Designing a nanobody against a BrnT family toxin

A leucine in a surface loop marks this site on a bacterial BrnT family toxin, offering an oily foothold beside a cluster of glutamates on a helix. The binder is a nanobody, which meets the site with its three variable loops (CDR1, CDR2 and CDR3) and part of its framework. Every structure and outcome here is predicted, and none is measured.

Target sequence: MPSHPRLDRLVWDDWNRDHLAKHAVLPEEAEEMVAGDPMVRQTSKDRLQVIGPNLTGRILPVVTGRVPNELGAYDVFSARPASRKERDMCRKLKGGSTP

Starting nanobody: QVQLVESGGGLVQAGGSLRLSCAASRRTSSIYIMAWFRQAPGKEREFVAKISWYDGTTTYGDSVKGRFTISRDKGKNTVYLQMDSLKPEDTAVYYCAAIFRDLTPGGYRLGIYWGQGTQVTVSS

Residues are numbered sequentially along each chain, not by an antibody scheme. In the starting model, binder F37, F47 and I99 gather around that leucine, target L55. Binder K50 forms salt bridges with target E28 and E32, while the CDR3 backbone hydrogen-bonds to target D8 and A35. Each candidate is built from and compared with the working design, the best one so far.

1. What does Y108→R do in CDR3? Prediction: the modelled interface deteriorates sharply. The tyrosine only grazes target D8, yet with arginine the nanobody cannot be placed reliably. So faint a contact explains little, though a second positive charge beside binder R109 may be unwelcome.

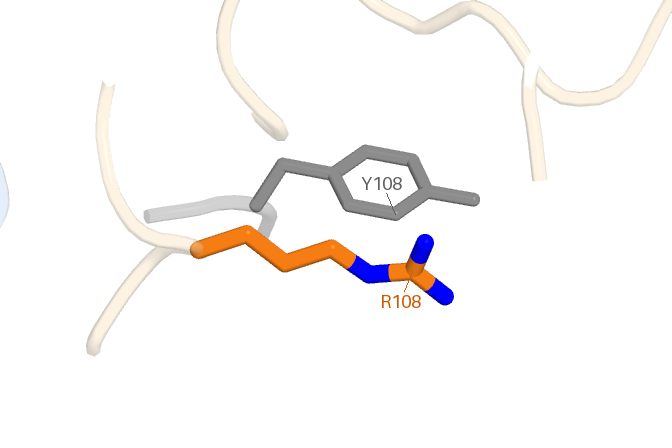
Y108→R, with the old side chain in gray and the new in orange; target residues, blue in close-ups, are too distant to be drawn here. Throughout, dashed lines are the polar contacts of just the one model drawn; the text goes by what most predictions agree on, which may be fewer bonds.

2. How does S52→N fare in CDR2? Prediction: this candidate ranks higher and becomes the working design. Serine and asparagine both hydrogen-bond to target E28, so the contacts alone do not explain the gain. The longer amide side chain may reach the carboxylate at a better angle.

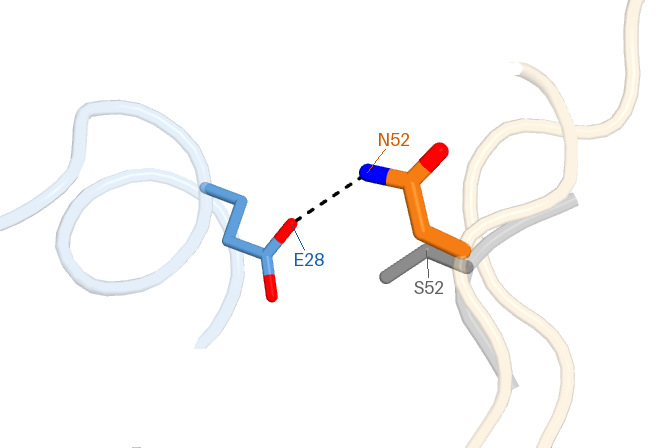
S52→N beside target E28.

3. What follows from Y32→R in CDR1? Prediction: a far lower ranking. The tyrosine ring rests against target E28 and E31, whereas the arginine version yields no trustworthy binding arrangement. Arginine can pair with glutamate, but that possibility apparently does not make up for the ring's fit.

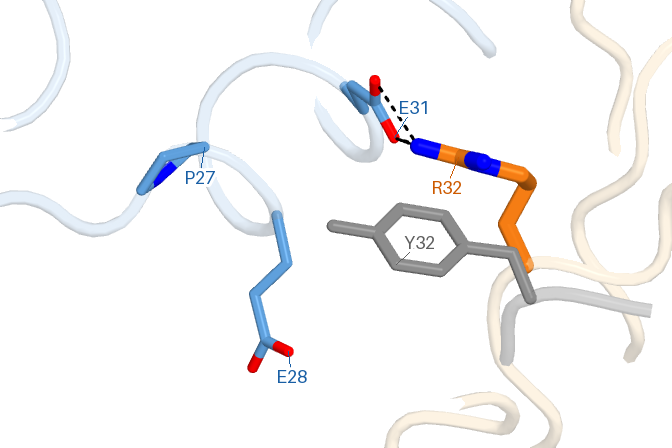
Y32→R with target P27, E28 and E31.

4. And Y32→W, a larger aromatic in the same place? Prediction: the candidate ranks much lower. Tryptophan keeps the tyrosine's contacts with target E28 and E31, and binder R109 gains contact with target D8. Nothing there accounts for the drop, although the bulkier ring may sit awkwardly against the helix.

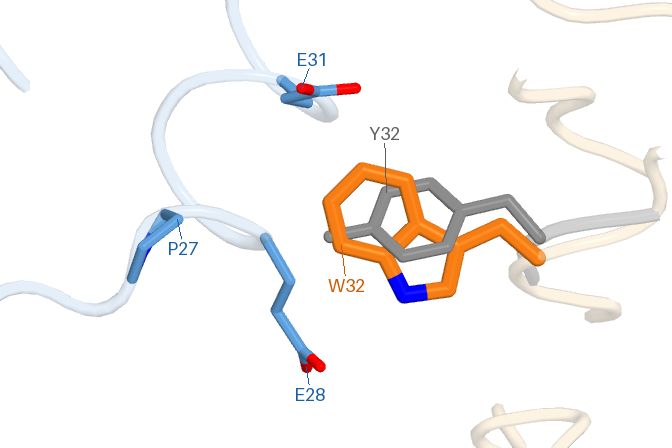
Y32→W near target P27, E28 and E31.

5. What happens when A35→I enlarges a small CDR1 residue? Prediction: the modelled interface deteriorates badly. The binder's alanine just brushes target L55, and isoleucine presses against it, but binder Y32 loses contact with target E28. The added bulk may shift CDR1, making one hydrophobic contact at the expense of the wider fit.

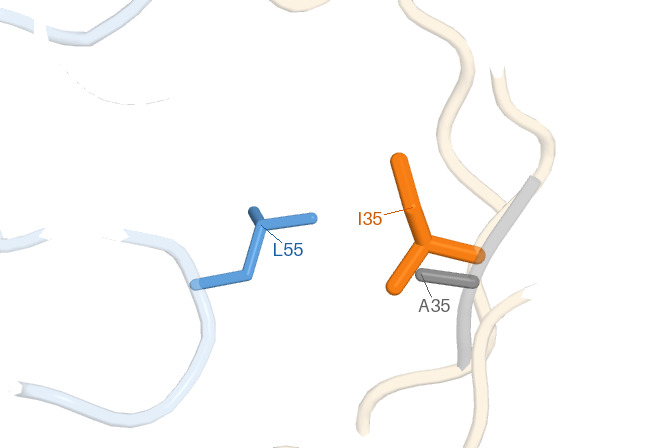
The binder's A35→I next to target L55.

6. How does CDR1 respond to I33→P? Prediction: the ranking falls steeply. Isoleucine lies against target E32, and with proline no dependable complex emerges. Proline restricts the backbone and removes its amide hydrogen, so the substitution may distort the loop as well as shrink its contact surface.

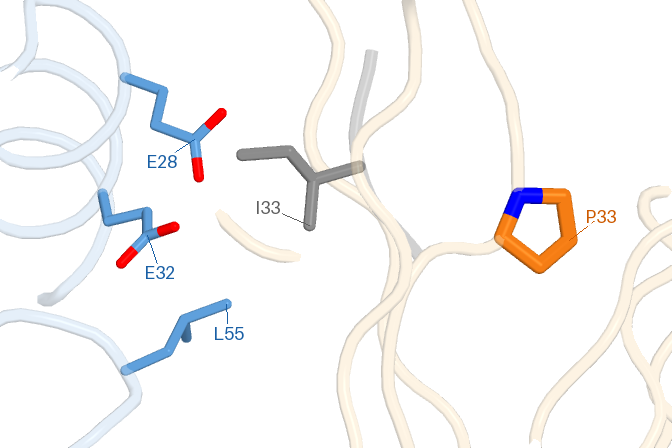
I33→P laid onto the earlier design's pose, with target E28, E32 and L55.

7. Where does Y32→K, a flexible positive side chain in CDR1, land? Prediction: far below the working design. Lysine keeps contact with target E31 and adds a salt bridge to it, but gives up the tyrosine's contact with target E28. Together with the arginine and tryptophan results, this suggests that tyrosine's particular shape matters more than opposite charge or ring area.

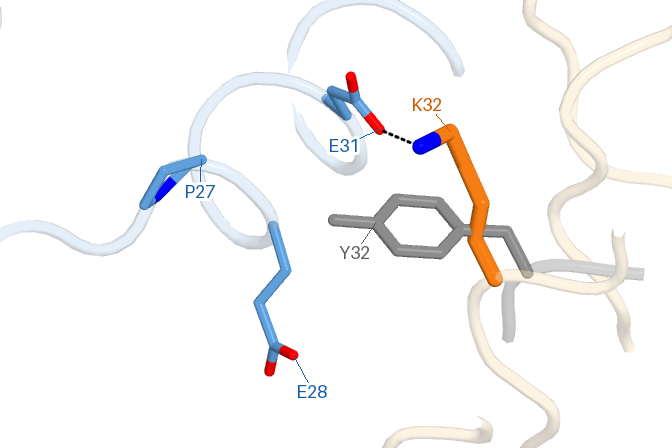
Y32→K alongside target P27, E28 and E31.

8. What comes of I99→L, an exchange of isomers in CDR3? Prediction: the candidate ranks lower. Isoleucine spans target E32, A35 and L55, while leucine reaches only the first two. Binder Y32 gains a hydrogen bond to target E31, which is evidently not enough. The position of the side chain's branch probably decides whether it can join the hydrophobic cluster around target L55.

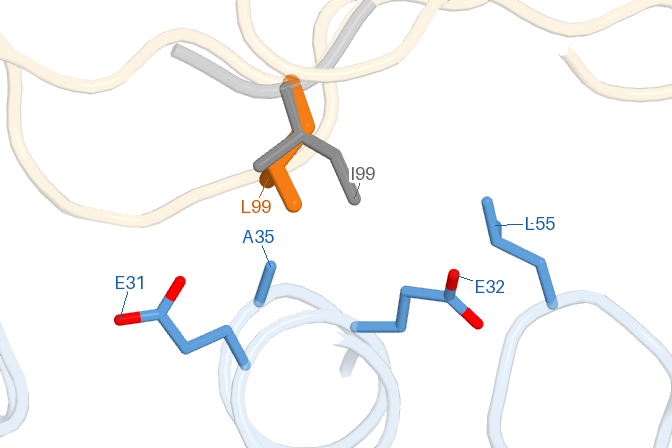
I99→L among target E31, E32, A35 and L55.

9. What does G111→T do by giving a CDR3 glycine a side chain? Prediction: the modelled interface improves greatly, and T111 joins N52 in the working design. Like glycine, threonine only skims target A35, and the contact changes lie elsewhere. Binder Y32 gains a hydrogen bond to target E31, binder K50 meets target L55, and binder G106 makes a backbone hydrogen bond to target R9. Meanwhile, binder Y32 and I112 lose contact with target E28 and G36, respectively. Threonine allows fewer backbone shapes than glycine, so it may settle CDR3 into one that serves its neighbours.

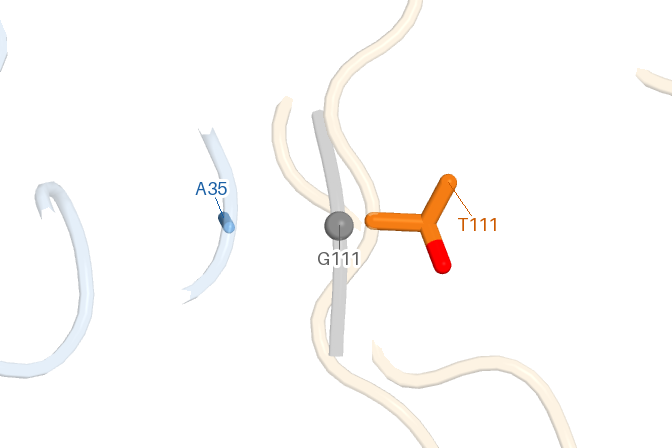
G111→T beside target A35.

10. How does Y108→I fare in this updated CDR3? Prediction: it ranks lower. The tyrosine now leans on target R9, and isoleucine trades that packing for a backbone hydrogen bond to the same residue. A flat aromatic ring is often a good partner for arginine, and a branched aliphatic group probably matches it less well.

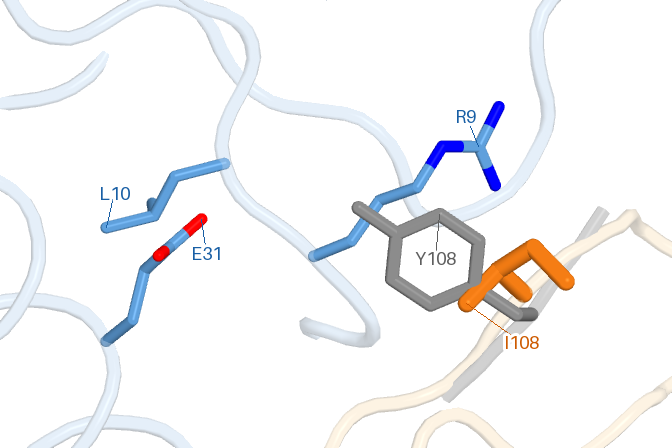
Y108→I with target R9, L10 and E31.

11. What about Y108→F, which removes only the hydroxyl? Prediction: the ranking is essentially unchanged, and the working design keeps its tyrosine. Phenylalanine rests on target R9 just as tyrosine does. Given the losses with isoleucine and, earlier, arginine, the ring seems to be the useful part.

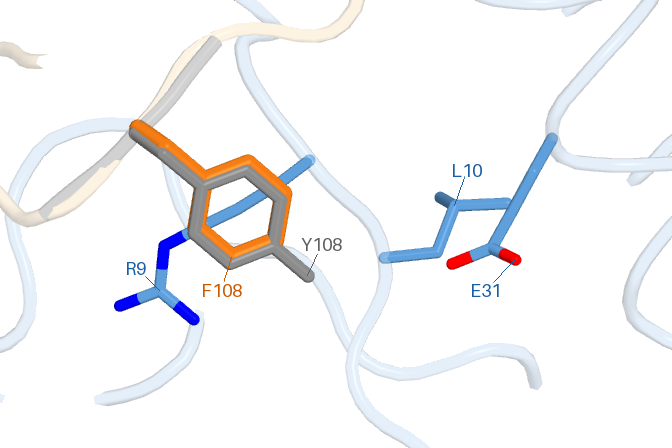
Y108→F near target R9, L10 and E31.

12. What is the effect of shortening a CDR3 side chain with L110→V? Prediction: the modelled interface deteriorates. Valine keeps leucine's backbone hydrogen bond to target D8 and its contact with target A35, but touches target R9 in place of E31. Binder R101 gains a salt bridge to target E31, while binder I112 loses its backbone bond to target A35. Leucine's reach may help hold the loop where both backbone bonds can form.

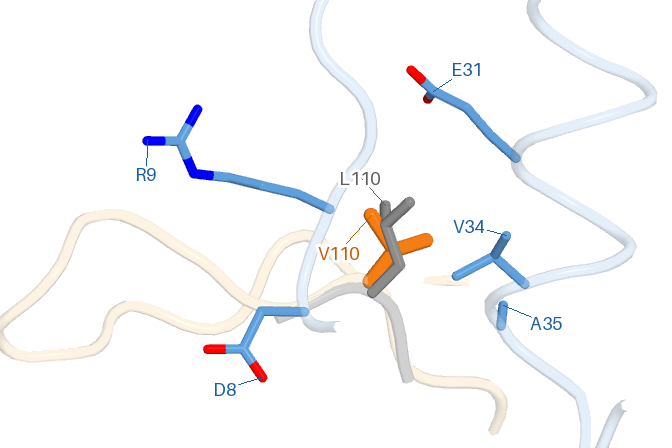
L110→V among target D8, R9, E31, V34 and A35.

13. Where does I33→K, adding a charge to CDR1, place the design? Prediction: much lower in the ranking. Lysine preserves isoleucine's contacts with target E28 and E32 and forms a salt bridge with the latter. However, binder K50 loses its salt bridge to target E28 and its packing against target E32, and binder N52 loses its hydrogen bond to target E28. The new lysine appears to disturb glutamates that CDR2 already engages.

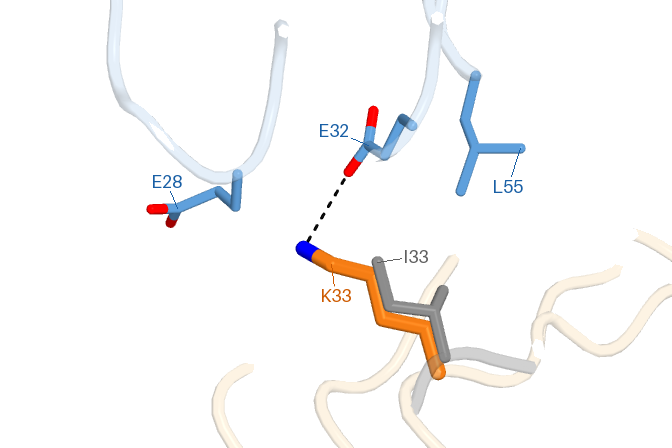
I33→K with target E28, E32 and L55.

14. What happens with L110→S, a small polar residue in CDR3? Prediction: the modelled interface deteriorates severely. Serine still touches target E31 and hydrogen-bonds to target W12 and E31, but its backbone partner switches from target D8 to L10. Leucine's contact with target A35 disappears, as does the hydrogen bond from binder Y32 to target E31. As with valine, the loop seems to need leucine's hydrophobic reach to stay aligned.

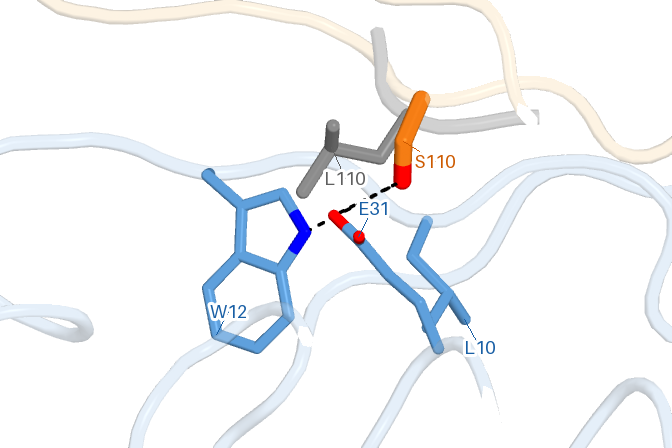
L110→S with target L10, W12 and E31, the old binder laid onto the new pose.

15. How does I33→N, a neutral polar substitution in CDR1, turn out? Prediction: the candidate ranks far lower. Isoleucine sits against target E28 and E32, whereas asparagine leaves the nanobody's placement uncertain. Glutamates have nonpolar carbons below their charged tips, and isoleucine may cover these in a way an amide cannot.

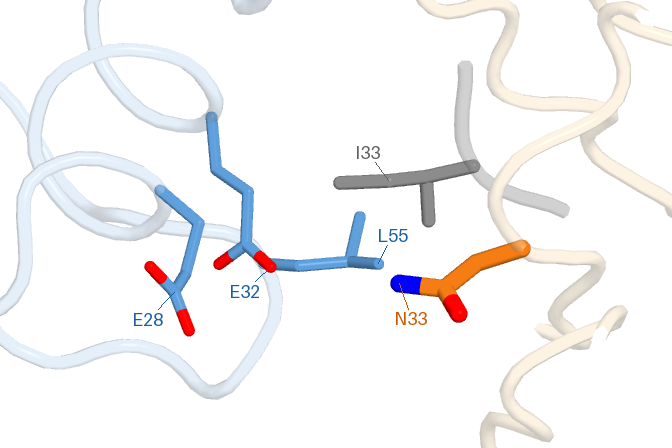
I33→N near target E28, E32 and L55.

16. And I33→R, a long positive side chain at that position? Prediction: a large drop in rank. Arginine forms salt bridges with target E28 and E32 and reaches target L55, but isoleucine's packing against the glutamates is gone. The new contacts look attractive and do not explain the result by themselves. Since proline, lysine and asparagine also fare poorly, isoleucine's nonpolar, branched shape is probably what counts.

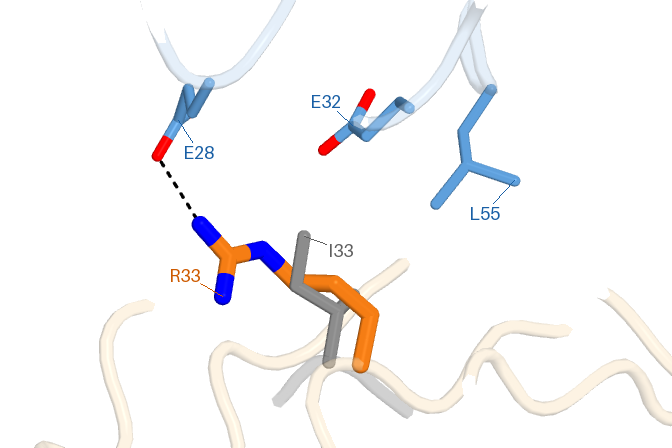
I33→R alongside target E28, E32 and L55.

The best design carries S52→N and G111→T. It ranks far higher than the starting nanobody, and its interface is predicted with confidence.

Final nanobody: QVQLVESGGGLVQAGGSLRLSCAASRRTSSIYIMAWFRQAPGKEREFVAKINWYDGTTTYGDSVKGRFTISRDKGKNTVYLQMDSLKPEDTAVYYCAAIFRDLTPGGYRLTIYWGQGTQVTVSS

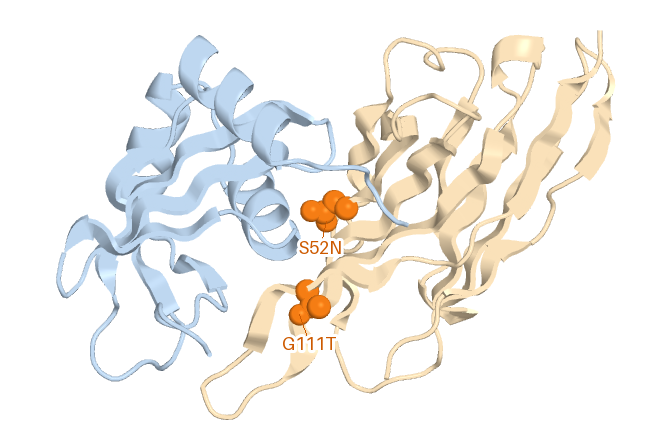
The whole final complex, with the target in pale blue, the binder in pale orange and the side chains changed by S52→N and G111→T as orange spheres.

What does this target want from a binder? Around target L55, the predictions favor a close hydrophobic fit from binder F37, F47 and I99, with a small alanine at binder position 35. The two phenylalanines are never varied, so their role is inferred from contacts alone. On the acidic helix, the favored design divides the work: binder K50 pairs with target E28 and E32, N52 adds a hydrogen bond, and binder Y32 and I33 supply shape, with the tyrosine also hydrogen-bonding to target E31.

In CDR3, the predictions favor an aromatic ring at 108 against target R9, leucine at 110 and threonine over glycine at 111. In that arrangement, the backbones of binder L110 and I112 bond to target D8 and A35, and binder R109 forms a salt bridge with target D8.

The predictions disfavor positive charge at binder positions 32, 33 and 108, despite the glutamates in the site. They also disfavor extra bulk at 32 or 35, proline or asparagine at 33, leucine at 99 and shorter side chains at 110. On this modelled surface, a new salt bridge or hydrogen bond is a poor trade if it displaces packing and bonds that are already well placed.